Side-chain choices for a nanobody against a putative monooxygenase

The target is a putative monooxygenase: MTTQFPRIVHVDDAEPNRRRGGDLRAMLTPTAVGATSGFMGLAIVQPGERIGEHYHPYSEEFVYVVCGDLEVDLDGVPHALGPDQGLMIPVDMRHRFRNVGRTEARMVFHLGPLAPRPDLGHVDTEETPRALPPEHAEVTS

The starting nanobody, numbered sequentially along its chain: QLQLVESGGGLVQAGGSMRLSCAASRNLDGYLVGWHRQAPGKQRELVAKITDDDTDYADSVKGRFTISRDNTKNTVYLQMNSLKVEDTAVYYCAALEYGPFFEYWGQGTQVTVSS

Folding the sequences together gives this model.
């Protein structure tokens, strides 16, 4: 494989992930582009949806709101977050994003540094809207 | 979207062996892949996991189960030896993407160990 020119990624090239709420499109990742210091993508959140509360034990999370009206709950305290605003969420700080507007919200997210392993990078602190598929008509995780 | 399909389950006598396969729709470099199991009425539990660099096992299966991967076939295996009745469960393959930490799950394969 050659890396002579960096790959340009369109949001449609990223698979939607809805397990944590909203529509998360990780675009610039170790697997997609060979990133070593972090990853970046776009969160797409419909009115009334949320990205469930979680924290990152190893990464700071940088966000920039492209459009829409969000609230971010930081360790349970709500803050307004709207277009052209940015925020850095420190390591271990619990956060939840809620679309409190009437239109689709779009937010760029970037996390860095990478966790040393995939299973160490993200800790949910509430039940997600998209649980694992039921295997015998039971909900487990 | 990454798709995972388990196969290889079925009926086996206690003390026997069985190999499960998890076939992925694309290359698994940069994923943590795990085998989980769920017995009837019990919580799903992690059994084994593998990354590019490391493997790890639940205490209940150490020395009996081996996880491995063949990247040329996009497949992760679980070799189960010295099977016990308590190993009876639906076994699920799961992959966790490095970076964004997204989870992908298969539909499961039944393993039944008879005494």
């Amino acid at each position: 494989m050659t890396t002579q020119f960096p790959r340009i990624v369109h949001v449609d090239d990223a698979e939607p992930n809805r397990r944590r709420g909203g529509d998360l499109r990780a675009m610039l990742t170790p697997t997609a582009v060979g990133a070593t210091s972090g990853f970046m993508g776009l969160a797409i959140v419909q009115p009334g949806e949320r990205i469930g509360e979680h924290y990152h034990p190893y990464s700071e999370e940088f966000v920039y709101v492209v459009c829409g009206d969000l609230e971010v709950d930081l360790d349970g305290v709500p803050h307004a977050l709207g277009p052209d605003q940015g925020l850095m969420i420190p390591v271990d700080m619990r956060h939840r994003f809620r679309n409190v507007g009437r239109t689709e919200a779009r937010m760029v997210f970037h996390l860095g540094p990478l966790a040393p392993r995939p299973d160490l990078g993200h800790v949910d602190t509430e039940e997600t809207p998209r649980a694992l598929p039921p295997e015998h008509a039971e909900v487990t995780s | 979207q990454l798709q995972l399909v388990e196969s290889g389950g079925g009926l086996v006598q206690a003390g026997g062996s069985m190999r499960l396969s998890c076939a992925a729709s694309r290359n698994l470099d940069g994923y943590l892949v795990g085998w989980h199991r769920q017995a009837p009425g019990k919580q799903r539990e992690l059994v084994a996991k593998i990354t590019d660099d490391d493997t790890d096992y639940a205490d209940s299966v150490k020395g009996r189960f081996t996880i491995s991967r063949d990247n040329t076939k996009n497949t992760v295996y679980l070799q189960m030896n010295s099977l016990k009745v308590e190993d009876t469960a639906v076994y699920y393959c799961a992959a966790l993407e490095y970076g964004p930490f997204f989870e992908y799950w298969g539909q499961g394969t039944q393993v039944t160990v008879s005494s």

Every structure and binding outcome described here comes from computation, and none from experiment.

Mutant 1. What happens when the binder's CDR1 changes from Y to S at position 31? Prediction: the substitution is tolerated. Both side chains only graze target T31, so the ring probably contributes little here. The pose shifts, and binder R26 trades its salt bridge with target E15 for a hydrogen bond to T31. The starting design remains the template, the best design so far and the basis of the next mutant.

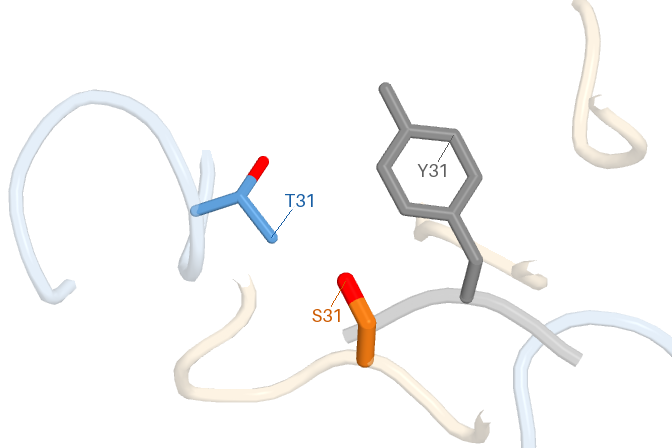
Y to S at position 31 beside target T31, with the old side chain gray, the new one orange and the target blue. Each close-up shows one of several predicted models, with close polar atoms joined by dashes; some don't hold up in repeat predictions, and the text doesn't count them.

Mutant 2. How does F to N at position 102, in CDR3, fare? Prediction: it is strongly advantageous. The phenylalanine lies against target N17, L24 and A26, while the asparagine keeps only the N17 contact and adds a hydrogen bond to it. Pairing two amides may suit this polar loop better, and in the shifted pose binder P100 covers the nonpolar L24 and A26. This mutant becomes the template.

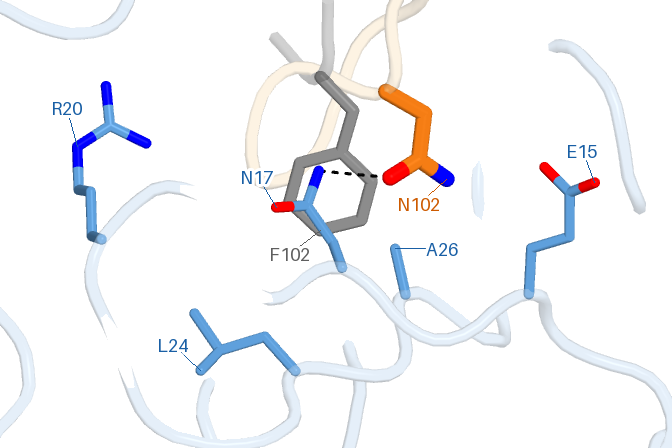
F to N at position 102, with target E15, N17, R20, L24 and A26.

Mutant 3. What follows from P to N at position 100 together with N to Q at position 102? Prediction: the pair is severely damaging. No reliable pose emerges, so new contacts cannot be read. Removing the proline from the nonpolar target strand at L24 and A26 could be responsible, as could lengthening the amide that meets N17.

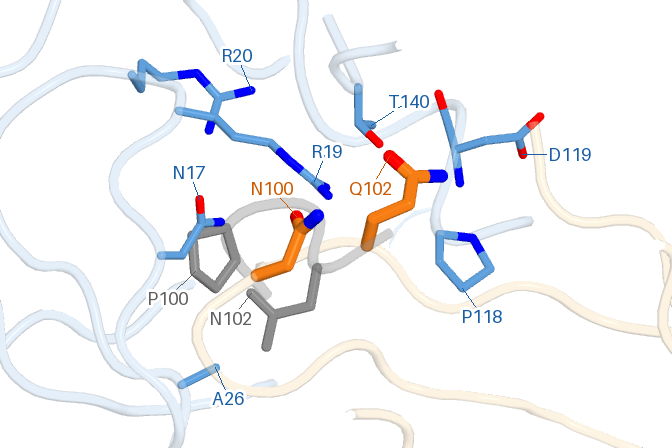
P to N at position 100 and N to Q at position 102, with target residues including N17, R19, R20 and A26.

Mutant 4. What about G to Y at position 30 in CDR1, with Y to M at position 98 in CDR3? Prediction: together they are tolerated. Methionine still touches target P30, R117 and P118, but loses the tyrosine's wider packing and its hydrogen bonds to the backbone of A115, P116 and R117. The binder's new Y30 rests on target P30 and T31, which may compensate. The template stays.

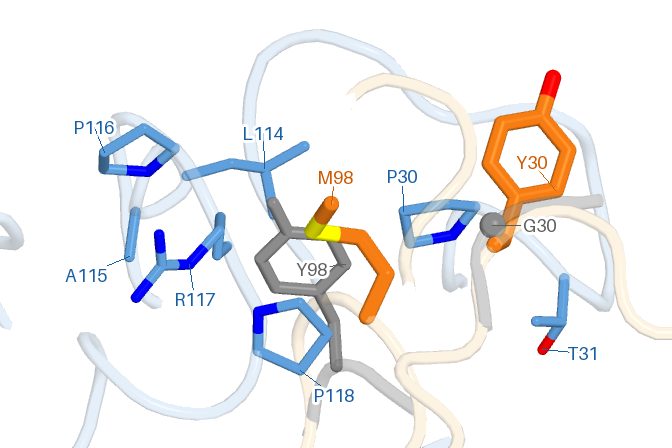
G to Y at position 30 and Y to M at position 98, with target P30, T31 and L114 through P118.

Mutant 5. How does CDR3 respond to P to A at position 100 and E to K at position 103? Prediction: the combination is damaging and is dropped. Alanine gives up the proline's packing on target N17, L24 and A26, along with a backbone hydrogen bond to N17. Neither residue at 103 has a lasting target contact, so position 100 is the likelier cause, though the charge reversal may also matter.

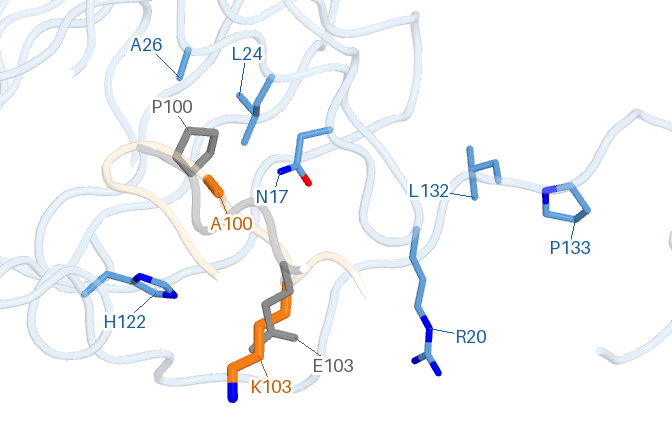
P to A at position 100 and E to K at position 103, with target residues including N17, L24, A26 and H122.

Mutant 6. What comes of F to G at position 101 and Y to K at position 104, both in CDR3? Prediction: this pair is advantageous. Lysine forms a salt bridge with target E15, which the tyrosine only brushes. Glycine loses the ring's contacts with target R20 and H122 and a backbone hydrogen bond to N17. The charge pair may outweigh those losses, or glycine may let the loop settle more easily. Both substitutions enter the template.

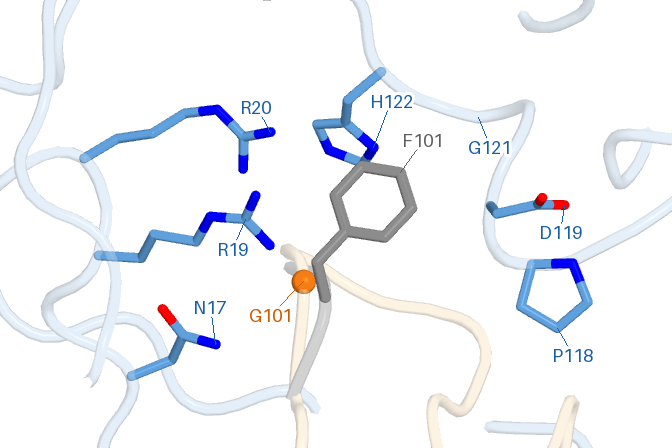
F to G at position 101, with target residues including N17, R19, R20 and H122.

Mutant 7. What if CDR3 takes G to L at position 99 and P to Y at position 100? Prediction: the effect is strongly damaging. Leucine takes over the proline's place on target N17, L24 and A26, while the tyrosine lies against R20 and H122. Binder Y98 loses its hydrogen bond to the backbone of target P116. The contacts alone do not explain so large a decline, but replacing both glycine and proline may distort the loop. Neither substitution is kept.

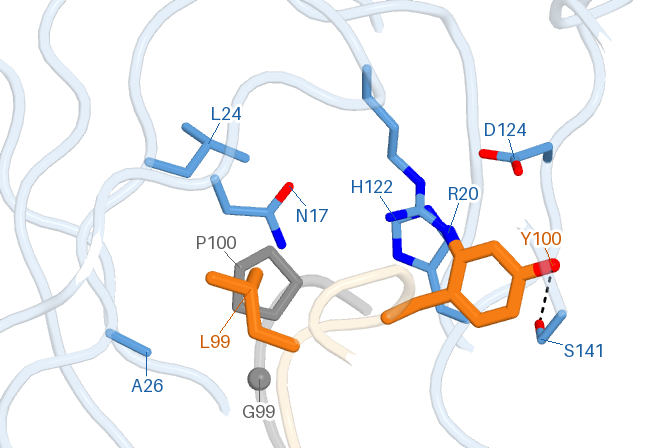
G to L at position 99 and P to Y at position 100, with target residues including N17, R20, L24, A26 and H122.

Mutant 8. Where do Y to L at position 98 and G to T at position 101 lead? Prediction: they are severely damaging, and the template stands. The mutant has no dependable pose. Leucine lacks the broad ring and hydroxyl of the tyrosine, which engages target P30 and the loop from L114 to P118. That loss is a plausible cause, although this mutant cannot separate the two substitutions.

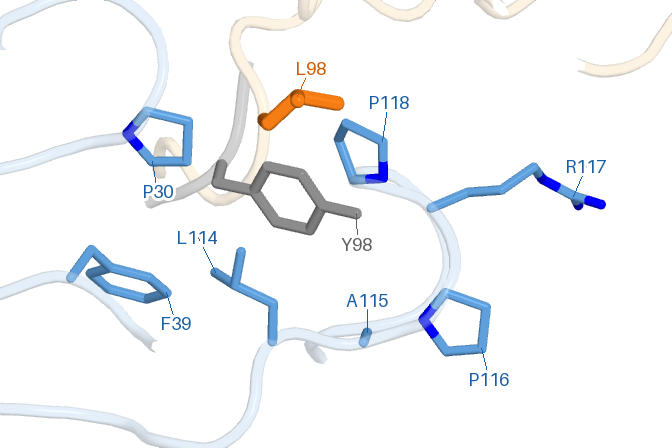
Y to L at position 98, laid onto the template's pose, with target P30, F39 and L114 through P118.

Mutant 9. What is the effect of P to S at position 100 with K to Y at position 104? Prediction: this pair is highly damaging and is discarded. The binder cannot be placed with confidence. The substitutions remove both the proline that covers target L24 and A26 and the charge that pairs with E15, so two anchors probably weaken at once.

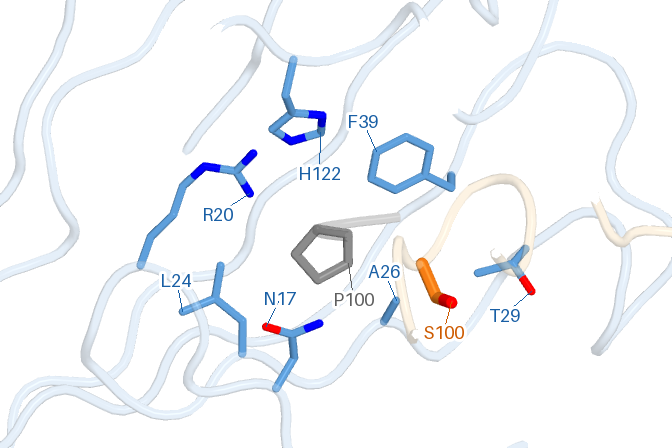
P to S at position 100, laid onto the template's pose, with target residues including N17, R20, L24 and A26.

Mutant 10. Does G to T at position 30, in CDR1, make a difference? Prediction: it is tolerated, with no clear gain. Threonine packs against target P30 and T31 and hydrogen-bonds to T31, where glycine hardly makes contact. Binder P100 meanwhile loses its packing on target N17, which may offset the addition. The template keeps glycine.

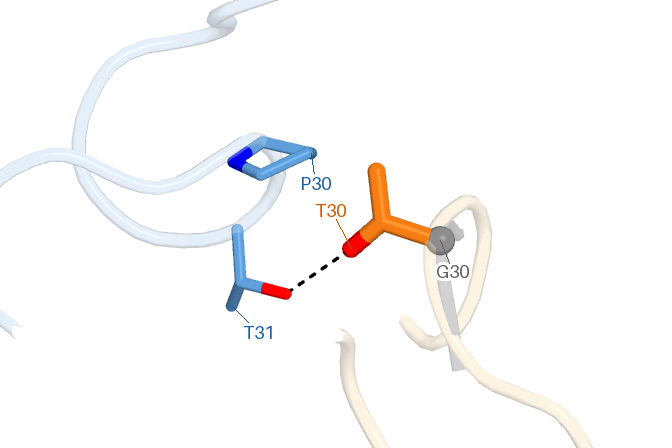
G to T at position 30, with target P30 and T31.

Mutant 11. And G to Q at position 30? Prediction: glutamine is also tolerated, leaving the template unchanged. It reaches target P30 as the pose shifts. This binder position seems to have room for varied side chains without rewarding their extra contacts.

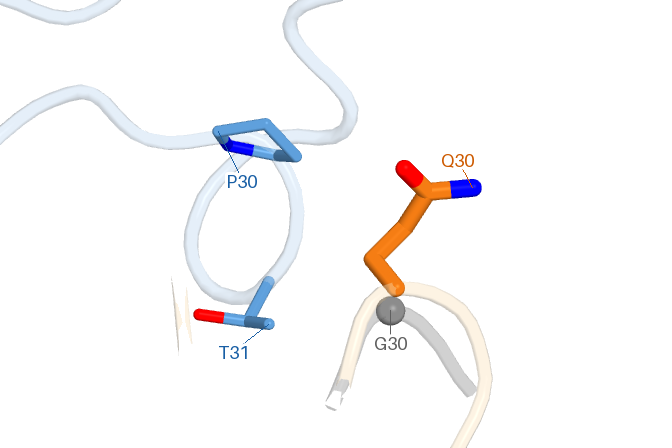
G to Q at position 30, with target P30 and T31.

Mutant 12. How do D to I at position 29 in CDR1 and E to D at position 103 in CDR3 compare with the template? Prediction: they are tolerated but are not carried forward. Either residue at 29 only skims target T31, and shortening 103 removes a faint contact with target R19, so both positions appear peripheral. Binder D54 also loses its salt bridge with target R117, at no evident net cost.

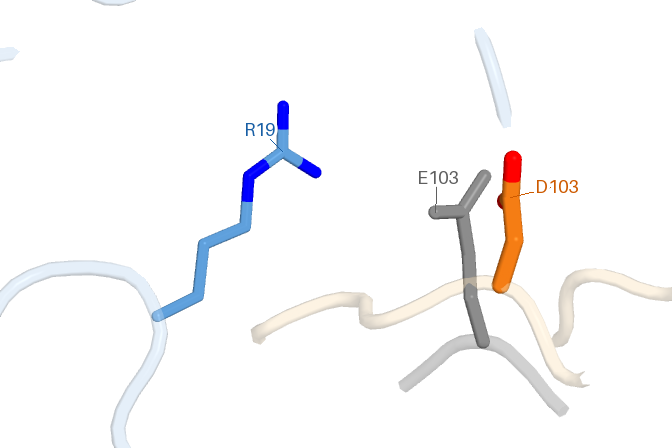
E to D at position 103, with target R19.

Mutant 13. What does L to F at position 96, in CDR3, do? Prediction: it is damaging, so leucine stays. Leucine fits against target P118 and D119, whereas the larger phenylalanine scarcely meets P118. Binder T51 and D54 also lose their contacts with target R117. The rigid ring probably fits this short helix less well than a branched chain.

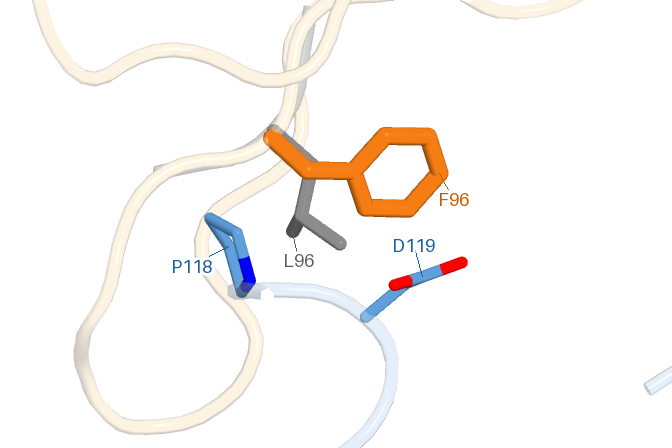
L to F at position 96, with target P118 and D119.

Mutant 14. What results from T to F at position 51 in CDR2 and G to T at position 101 in CDR3? Prediction: the pair is advantageous and joins the template. Phenylalanine extends the packing on target R117 to P118, both good partners for an aromatic ring. Binder T101 hydrogen-bonds through its backbone to target N17. As the pose shifts, binder P100 exchanges contacts with target N17 and R20 for the aromatic F39 and F109. Neither substitution can take sole credit, but threonine's presence here suggests that leucine at 98 is the main problem in mutant 8.

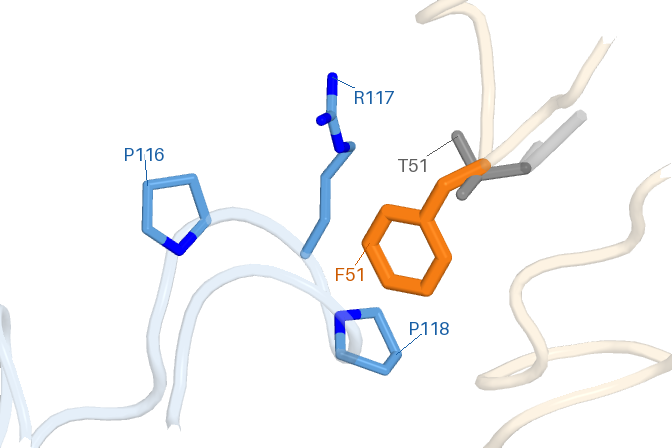
T to F at position 51, with target P116, R117 and P118.

Mutant 15. How does the binder take D to S at position 54 in CDR2 and P to S at position 100 in CDR3? Prediction: the substitutions are damaging and are set aside. Serine at 54 cannot keep the salt bridge with target R117. At 100, the small polar side chain loses the packing on target L24, A26, F39 and F109. Since mutant 12 tolerates losing the same salt bridge, the proline is probably the greater loss.

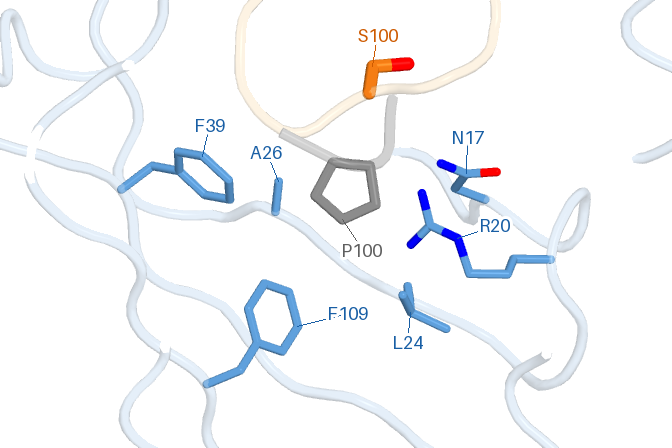
P to S at position 100, with target residues including L24, A26, F39 and F109.

The best design overall is mutant 14, with a confidently modelled interface and predicted binding far better than that of the start. It carries T to F at position 51, F to T at position 101, F to N at position 102 and Y to K at position 104.

Its sequence is: QLQLVESGGGLVQAGGSMRLSCAASRNLDGYLVGWHRQAPGKQRELVAKIFDDDTDYADSVKGRFTISRDNTKNTVYLQMNSLKVEDTAVYYCAALEYGPTNEKWGQGTQVTVSS

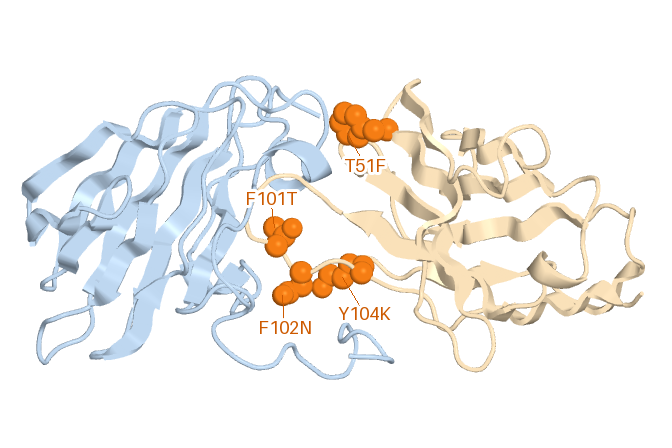
The final complex, with the target pale blue, the binder pale orange and side chains that differ from the start as orange spheres.

Against this target, the predictions favor an interface carried mainly by CDR3. Binder P100 covers the nonpolar patch of target L24, A26, F39 and F109, while binder Y98 and L96 fit along target L114 to D119. The target loop from E15 to N17 favors polar partners, most clearly asparagine at 102 and probably a positive charge at 104. In CDR2, an aromatic residue at 51 and an acid at 54 appear to suit target R117, though both are tested only in paired substitutions.

Binder positions 29, 30 and 31 accept change with little predicted benefit. The substitutions to avoid are phenylalanine at 96, probably leucine at 98, and above all replacement of the proline at 100, since every mutant lacking it is predicted to be damaging, albeit always alongside a second substitution.